Engineering an antibody Fv against a PqqD family protein

The target is a PqqD family protein from unclassified Elusimicrobiota.

Target sequence: MPGAEAVTWRKTGDEAVILNLETSEYYSANETGTFIWEQLNAGRKAGRIAAALAEEYGIPSEQAQRDTQAFLADLARLKIIGPEALK

Starting Fv, with heavy (HC) and light (LC) chains each numbered sequentially: VH: EVQLVQSGAEVKKPGASVKVSCKASGYTSDFYIMHWVRQAPGQGLEWIGGIFPEKAYTYYRRKFQGRVTMTADTSTSTVYMELSSLRSEDTAVYYCARIDLLATPGRHALAYWGQGTLVTVSS VL: DVQVTQSPSSLSASVGDRVTITCRSSQSVSSRFFRILLSWYLHKPGKAPQLLIYDASKRASGVPDRFSGSGSGTDFTLTISSLQPEDFATYYCLQQRGFILTFGQGTKVEIK

The two are predicted to dock like this:
């Protein structure tokens, strides 16, 4: 994972704005991405994040797992998180 | 409501430097990016660079790397852009423009612009 | 590096005409988890640029509903459904990739 100085973020409404100062990029995550992001920053692993997503939005467990893994893969590709968070 | 007020017009000789200020009023958020954009006569809008004051982070367009410095004074809500080694092609109107990363709508667009500062470089 | 190309570079139109301006990016801006950072601006001589459209399709506050934006991926469009006298100006699209801003070269809309 990048260090705290490299990644900074704030939430407004249902959306997180995430800045990666190592790559000079920033992103505005939608509602789903923001929920997953907050769970990740609370220290949860992918399986528990997917369970929380399914419960929060009332969606099938399999879909929540796909959405969680897809978002985490995006974060890893963007160098916002390390590959360890994918597991 | 955010207002951006820039310093006044400047006339400079080639080789000199210019420092333009941009002061924000009516707004106190520290989660924003201030960009600088110029328009030379007969030309389109040209991005110069930006500053994220919370982390004193700057990023400059490569064309200006080595000639531009952006700084911020958070106690006065003012950002500065200094351009050195001026040439006649640097004659332009210079704008500060703000992206408020937390404001809605337009949080990721240049919703707030300064009035512009004409910099004229002539021998 | 991202390149952004507007079309046309200029056009002549009459009050009441429908005007369409396109913006093409060399890199896709689509994402299912992140907002599209493409915006449109109006610029008149002697005035600061004015935000018209943000997030590709959303009108900024106070912008009349005759202005609309659409598109995704690499192709974006600004439409003025019925041109008014105050709409003769130069229009710019802007793609933001993090801190990097890339303006299109501009489209000047002139009275016919």
């Amino acid at each position: 994972m990048p260090g705290a100085e490299a990644v900074t973020w704030r939430k407004t409404g249902d959306e997180a704005v995430i800045l990666n100062l190592e790559t000079s990029e920033y992103y505005s995550a939608n509602e789903t991405g923001t929920f997953i992001w907050e769970q990740l920053n609370a220290g949860r692993k992918a399986g528990r994040i997917a369970a929380a997503l399914a419960e929060e939005y009332g969606i099938p467990s399999e879909q929540a797992q796909r959405d969680t893994q897809a978002f985490l893969a995006d974060l890893a590709r963007l160098k916002i998180i390390g590959p360890e968070a994918l597991k | 409501e955010v207002q951006l007020v820039q310093s006044g017009a400047e006339v400079k000789k080639p080789g000199a430097s210019v420092k333009v200020s941009c002061k924000a009023s009516g707004y106190t958020s520290d989660f924003y990016i201030m960009h600088w954009v110029r328009q030379a006569p007969g030309q389109g809008l040209e991005w110069i660079g930006g500053i994220f004051p919370e982390k004193a982070y700057t990023y400059y367009r490569r064309k200006f790397q080595g000639r531009v410095t952006m700084t911020a004074d958070t106690s006065t809500s003012t950002v500065y852009m200094e351009l050195s080694s001026l040439r006649s092609e640097d004659t332009a109107v210079y704008y500060c423009a703000r992206i408020d990363l937390l404001a809605t709508p337009g949080r990721h667009a240049l919703a707030y612009w300064g009035q512009g500062t004409l910099v004229t470089v002539s021998s | 590096d991202v390149q952004v190309t507007q079309s046309p570079s200029s056009l002549s139109a009459s009050v009441g005409d429908r005007v369409t301006i396109t913006c093409r990016s060399s890199q896709s801006v689509s994402s299912r988890f992140f907002r599209i950072l493409l915006s449109w601006y109006l610029h008149k001589p002697g005035k600061a640029p004015q935000l018209l459209i943000y997030d590709a399709s959303k009108r900024a506050s106070g912008v009349p509903d005759r202005f609309s934006g659409s598109g995704s991926g690499t192709d974006f469009t600004l439409t003025i459904s019925s041109l008014q006298p105050e709409d003769f100006a130069t229009y710019y699209c802007l793609q933001q990739r993090g801190f990097i801003l890339t303006f299109g070269q501009g489209t000047k809309v002139e009275i016919k």

All structures and binding effects here are computed predictions, not experimental measurements.

The first step makes LC Arg97→Asn and LC Phe99→Tyr, and predicted affinity is lower. Asn97 cannot keep the arginine's salt bridge to target Glu25. Tyr99 holds on to target Ser24 but loses Leu19, Leu21 and Tyr26, perhaps because its hydroxyl suits that hydrophobic patch poorly. The starting design remains the parent.

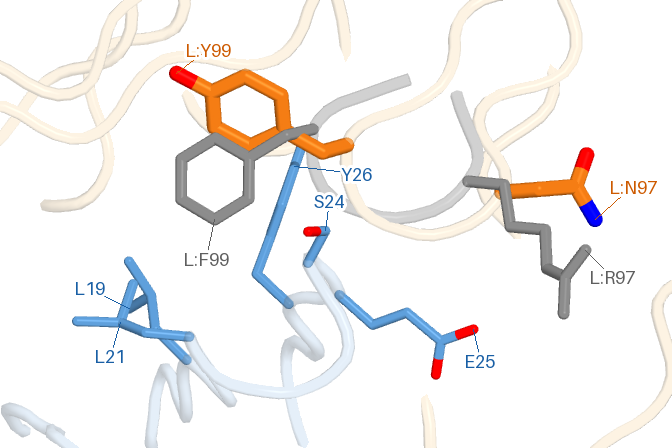
LC Arg97→Asn and Phe99→Tyr (old side chains gray, new orange), with target Leu19, Leu21, Ser24, Glu25 and Tyr26 in blue. In every panel, a dashed line is a polar contact in that particular model; the text follows the consensus of the predictions, so the two can differ.

Combining LC Phe34→Trp with LC Arg97→Glu is expected to hurt. The larger ring adds contacts with target Ile18, Ser28 and Leu75 and a hydrogen bond to Asp74. Glu97, however, puts a negative charge beside target Glu25, and replacing attraction with repulsion plausibly outweighs those gains.

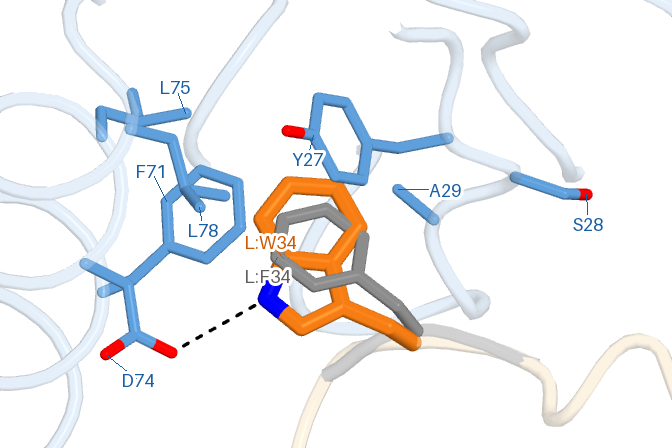
LC Phe34→Trp among target Tyr27, Phe71, Asp74, Leu75 and Leu78.

With HC Ile33→Trp, HC Lys55→Ser and LC Arg35→Thr, the design ranks lower. HC Trp33 loses the isoleucine's contact with target Tyr26, while the short Ser55 leaves target Thr8 and only grazes Leu21. Thr35 keeps the backbone pairing with target Ser28 but reduces the Glu15 salt bridge to a hydrogen bond. Any of these losses could contribute.

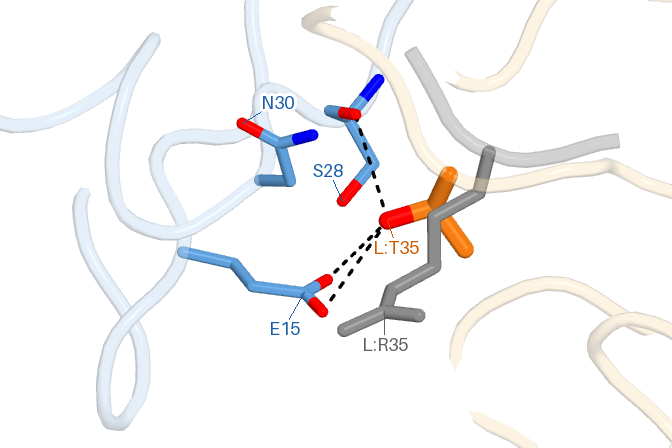
LC Arg35→Thr beside target Glu15, Ser28 and Asn30.

The next step pairs HC Thr104→Pro with LC Arg97→Tyr and lowers predicted affinity. Tyr97 still rests against target Glu25 but has no charge to offer it. HC position 104 makes no lasting target contact in either form, so the missing salt bridge is the likelier cause, although proline could also alter the loop.

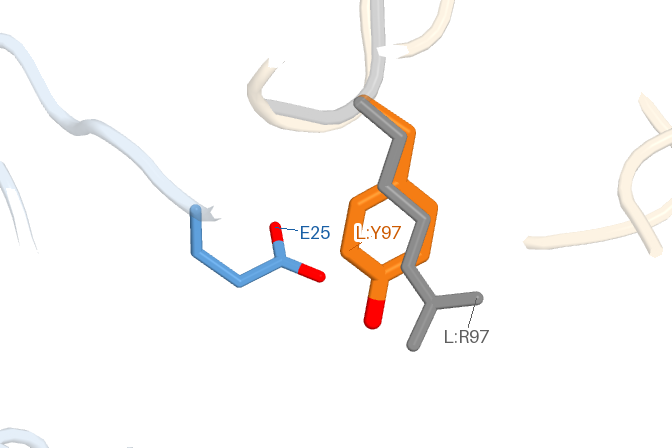
LC Arg97→Tyr beside target Glu25.

Together, HC Phe31→Trp, HC Tyr57→Phe and HC Pro105→Glu are expected to help. Trp31 covers target Trp9, Arg10, Val17 and Leu19 as before and extends to Thr8. Phe57 stays on target Leu21 and trades a hydrogen bond to Ser24 for packing, while Glu105 has no stable partner. Broader aromatic coverage may explain the gain, which comes despite HC Glu54 losing its salt bridge to target Arg10. This design becomes the parent.

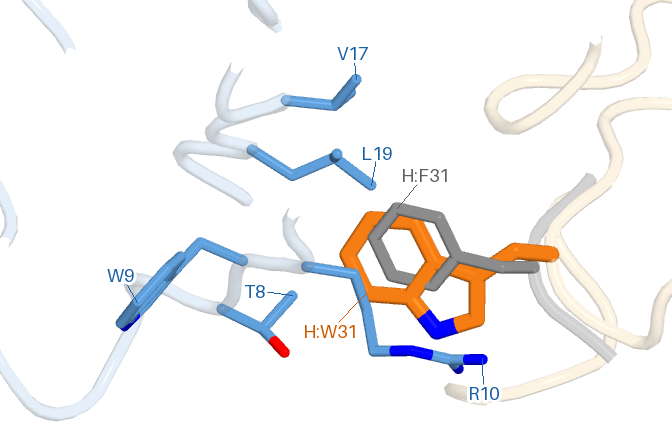
HC Phe31→Trp with target Thr8, Trp9, Arg10, Val17 and Leu19.

Adding HC Glu54→Tyr, LC Gln96→Asn and LC Ile100→Pro gives higher predicted affinity. Tyr54 lies against target Arg10 and hydrogen-bonds to it, where the glutamate had disengaged. The shorter Asn96 keeps its hydrogen bond to target Tyr26 and now packs there too, and LC Arg97 gains a backbone pairing with the same tyrosine. Pro100 stays off the target but may help shape the loop. All three changes are carried forward.

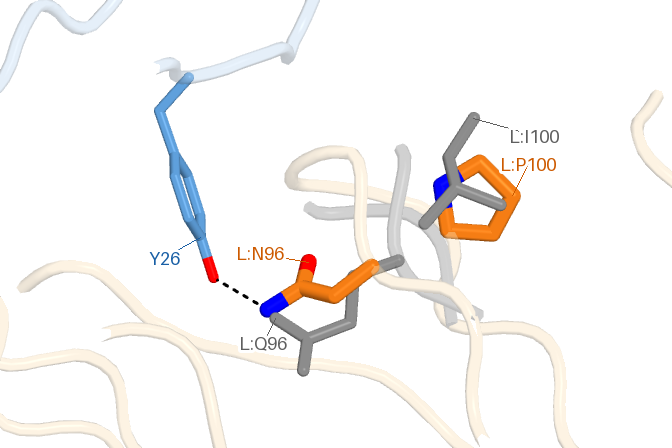
LC Gln96→Asn and Ile100→Pro with target Tyr26.

A variant carrying HC Arg107→Leu, LC Asn96→Ala and LC Arg97→Val ranks lower than this parent. Removing the arginines breaks the salt bridges to target Glu15 and Glu25, and Ala96 holds target Tyr26 only through its backbone. Nonpolar side chains seem a poor match for these acidic sites.

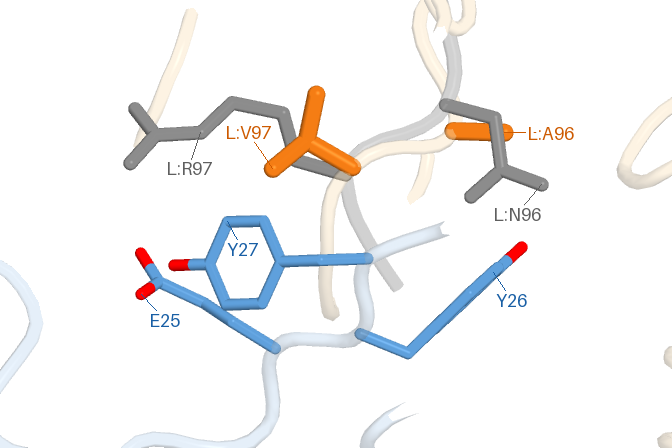
LC Asn96→Ala and Arg97→Val with target Glu25, Tyr26 and Tyr27.

The changes HC Tyr59→Thr, LC Arg32→Gln and LC Phe33→Ser are expected to hurt. Thr59 scarcely reaches target Ser24, and Gln32 offers a hydrogen bond where the parent has a salt bridge to target Asp67. Ser33 still meets target Phe71 but gives up Thr32, Asp67 and Ala70 on the helices. Backbone bonds to target Asn30 survive, suggesting that the cost lies in the side chains.

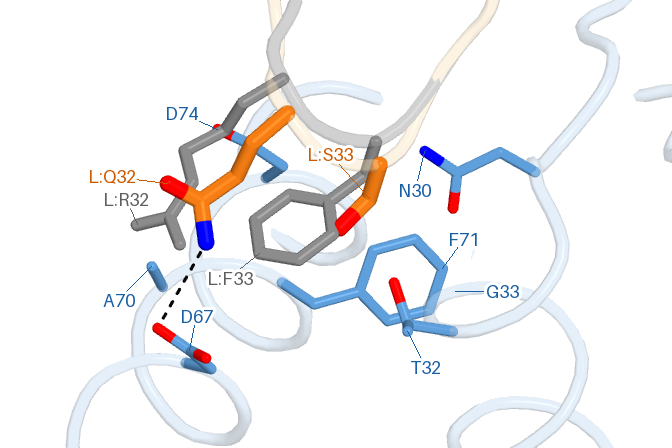
LC Arg32→Gln and Phe33→Ser with target Asn30, Thr32, Asp67, Ala70 and Phe71.

After LC Ser30→Asp and LC Leu37→Gly, the design ranks higher. Neither new residue has a steady target contact, and the leucine's packing against target Tyr26 disappears. Instead, HC Arg107 gains contact with target Val17 and a backbone hydrogen bond to Tyr26, while HC Arg107's neighbor His108 reaches target Tyr27. Removing the leucine may let the HC loop settle closer, though neither change is tested alone. Both enter the parent.

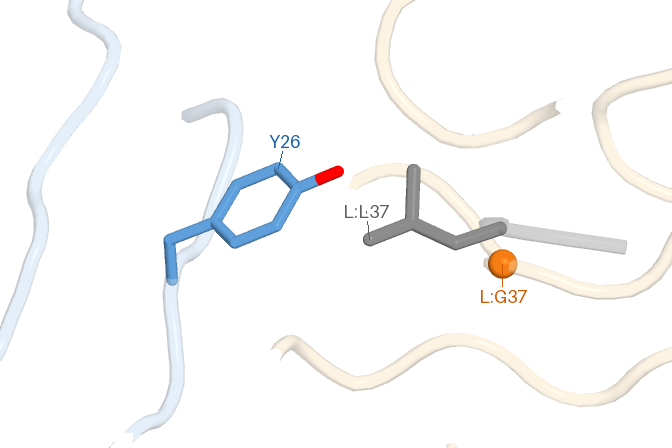
LC Leu37→Gly with target Tyr26.

With HC Tyr54→Glu, HC Phe57→Tyr and LC Arg32→Ser, predicted affinity is much lower. Glu54 forms a salt bridge to target Arg10 in place of the ring's contacts, but Ser32 loses the one to target Asp67, and Tyr57 leaves target Ser24. HC Trp31 and Leu101 also lose target Leu19 and Val17, respectively, so the penalty may be spread across the interface.

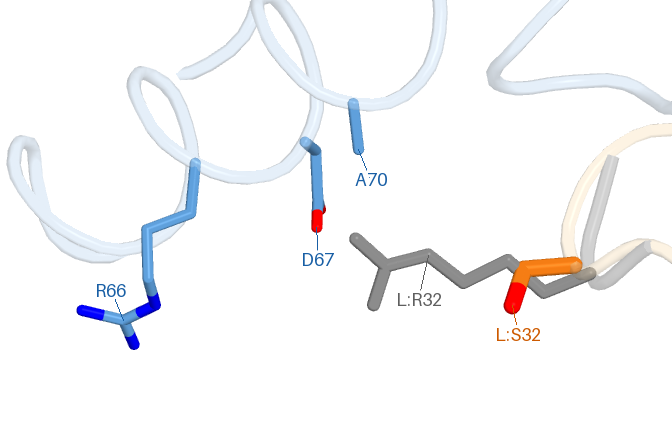
LC Arg32→Ser near target Arg66, Asp67 and Ala70.

Pairing HC Asp30→Ser with HC Tyr54→Glu leaves the ranking essentially unchanged, and the parent stays. Both positions let go of target Arg10, giving up a salt bridge, a hydrogen bond and ring packing. These contacts appear dispensable, which suggests that Tyr54→Glu alone does not account for the previous step's large drop.

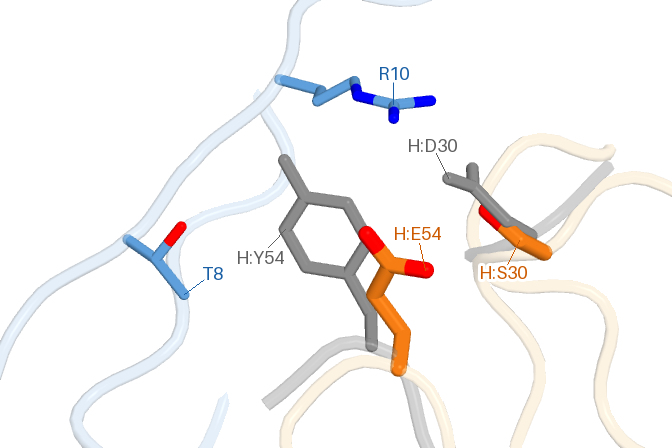
HC Asp30→Ser and Tyr54→Glu with target Thr8 and Arg10.

LC Phe33→Tyr with LC Phe34→Leu is expected to make little difference. Tyr33 preserves the ring's packing, reaches target Thr32 and adds a hydrogen bond to Asp67. The smaller Leu34 keeps target Tyr27, Ala29 and Phe71 but loses Leu78. The changes may each be tolerated or may cancel out, and neither is kept.

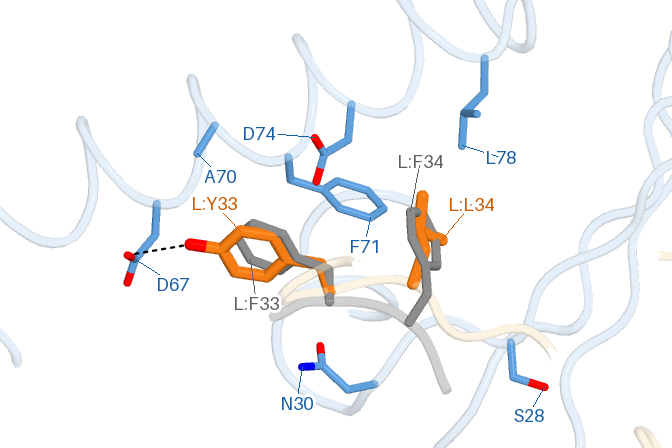
LC Phe33→Tyr and Phe34→Leu with target Asp67, Ala70, Phe71 and Leu78.

The combination of HC Leu101→Glu, HC Arg107→Ser and LC Phe33→Trp ranks far lower. Glu101 abandons the patch formed by target Val17, Leu19 and Tyr26, where burying a charge would probably be costly. Ser107 keeps only a hydrogen bond to target Ser28, losing the Glu15 salt bridge. Trp33 adds a hydrogen bond to target Asp74, but any benefit is overwhelmed.

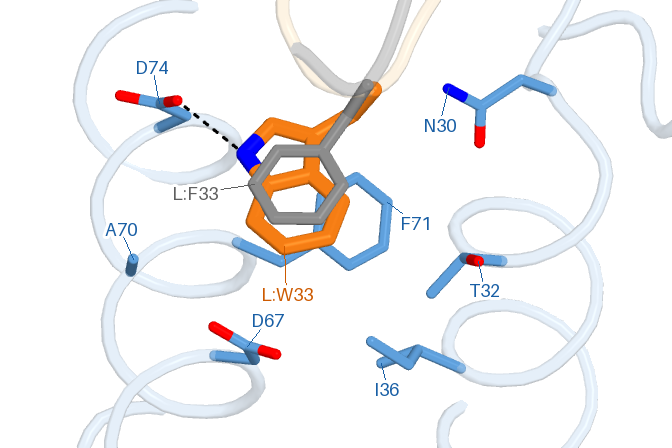
LC Phe33→Trp with target Asn30, Thr32, Asp67, Phe71 and Asp74.

HC Leu101→Arg together with LC Phe33→Leu is expected to hurt greatly. Like glutamate, arginine leaves the hydrophobic patch, and HC Trp31 loses target Val17 and Leu19 as well. Leu33 gives up target Asp67 and Ala70 for Thr32 and Gly33. That shift may contribute, but a charge of either sign appears ill suited to HC position 101.

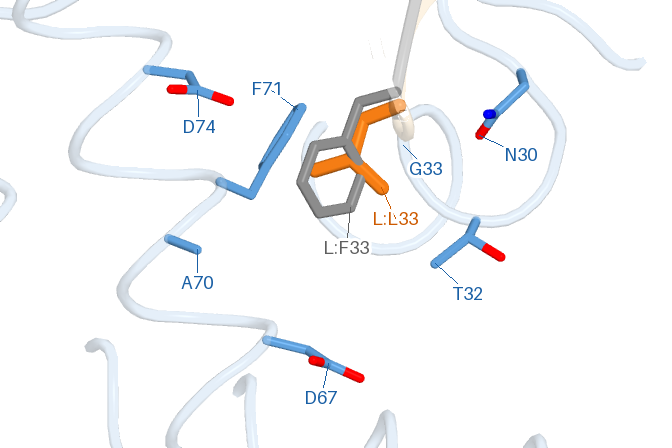
LC Phe33→Leu with target Thr32, Gly33, Asp67, Ala70 and Phe71.

Making HC Leu102→Gln, HC Arg107→Ile and HC His108→Ser sharply lowers predicted affinity. Gln102 hydrogen-bonds to target Arg10 but loses the backbone bond to Thr12. Ile107 lies along target Tyr26, Tyr27 and Ser28 without the arginine's salt bridge or hydrogen bonds, and Ser108 detaches from that strand. Packing alone apparently cannot replace this loop's polar network.

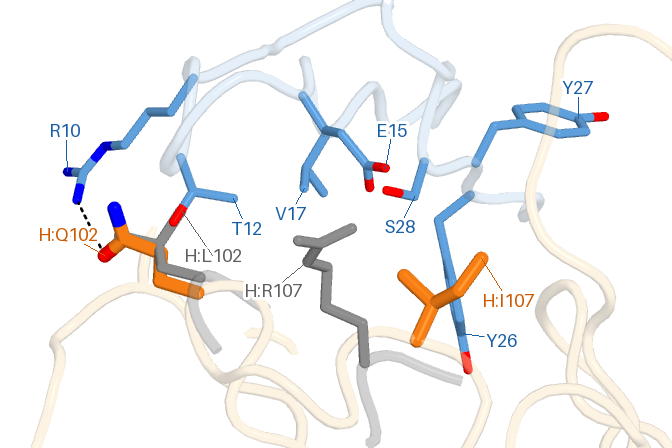
HC Leu102→Gln and Arg107→Ile with target Arg10, Thr12, Glu15, Tyr26 and Ser28.

With HC Trp31→Phe and HC Leu101→Phe, the design ranks much lower. Phe31 loses target Thr8, while Phe101 touches the same residues as leucine, so the direct contacts hardly explain so large a drop. The bulkier ring at 101 may displace its loop, since HC Leu102 loses target Arg10 and HC Arg107 loses target Val17 and Tyr26.

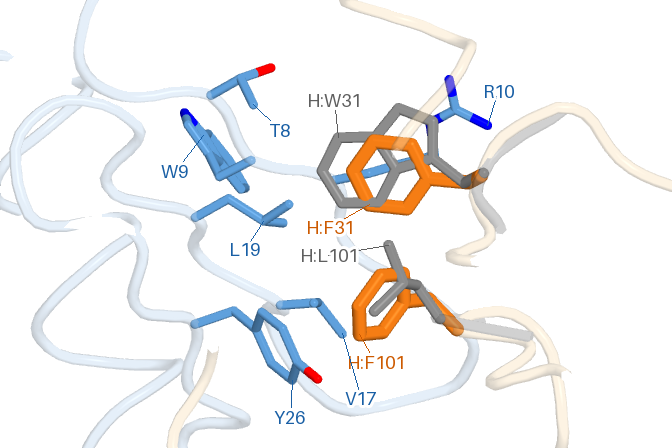
HC Trp31→Phe and Leu101→Phe with target Thr8, Arg10, Val17, Leu19 and Tyr26.

The best design is therefore the parent formed in the ninth step, with predicted affinity far higher than at the start and a confidently modelled interface. It carries HC Phe31→Trp, Glu54→Tyr, Tyr57→Phe and Pro105→Glu, and LC Ser30→Asp, Leu37→Gly, Gln96→Asn and Ile100→Pro.

Final sequence: VH: EVQLVQSGAEVKKPGASVKVSCKASGYTSDWYIMHWVRQAPGQGLEWIGGIFPYKAFTYYRRKFQGRVTMTADTSTSTVYMELSSLRSEDTAVYYCARIDLLATEGRHALAYWGQGTLVTVSS VL: DVQVTQSPSSLSASVGDRVTITCRSSQSVDSRFFRIGLSWYLHKPGKAPQLLIYDASKRASGVPDRFSGSGSGTDFTLTISSLQPEDFATYYCLQNRGFPLTFGQGTKVEIK

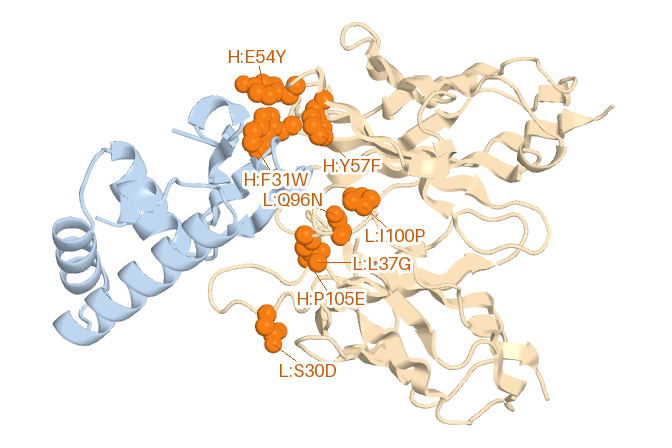
The final complex, with the target pale blue, the binder pale orange and changed side chains as orange spheres.

The predictions favor a binder that covers the target's hydrophobic surfaces and pairs with the acidic residues around them. Over target Val17 and Leu19, they favor tryptophan at HC 31 and leucine at HC 101, with HC Phe57 on nearby Leu21. Against the helices, they favor an aromatic ring at LC 33 and a hydrophobic side chain at LC 34. Arginines suit HC 107 and LC 35 opposite target Glu15, LC 97 opposite Glu25, and LC 32 opposite Asp67. Along target Tyr26 to Ser28, the preferred arrangement has HC His108 and LC Asn96, with glycine at LC 37 perhaps making room.

The changes to avoid are a charge or a bulkier ring at HC 101, loss of those arginines, and small polar replacements for the interface rings. Contacts from HC 30 and 54 to target Arg10 seem more negotiable. Because every step combines changes, each of these single-position preferences remains an inference.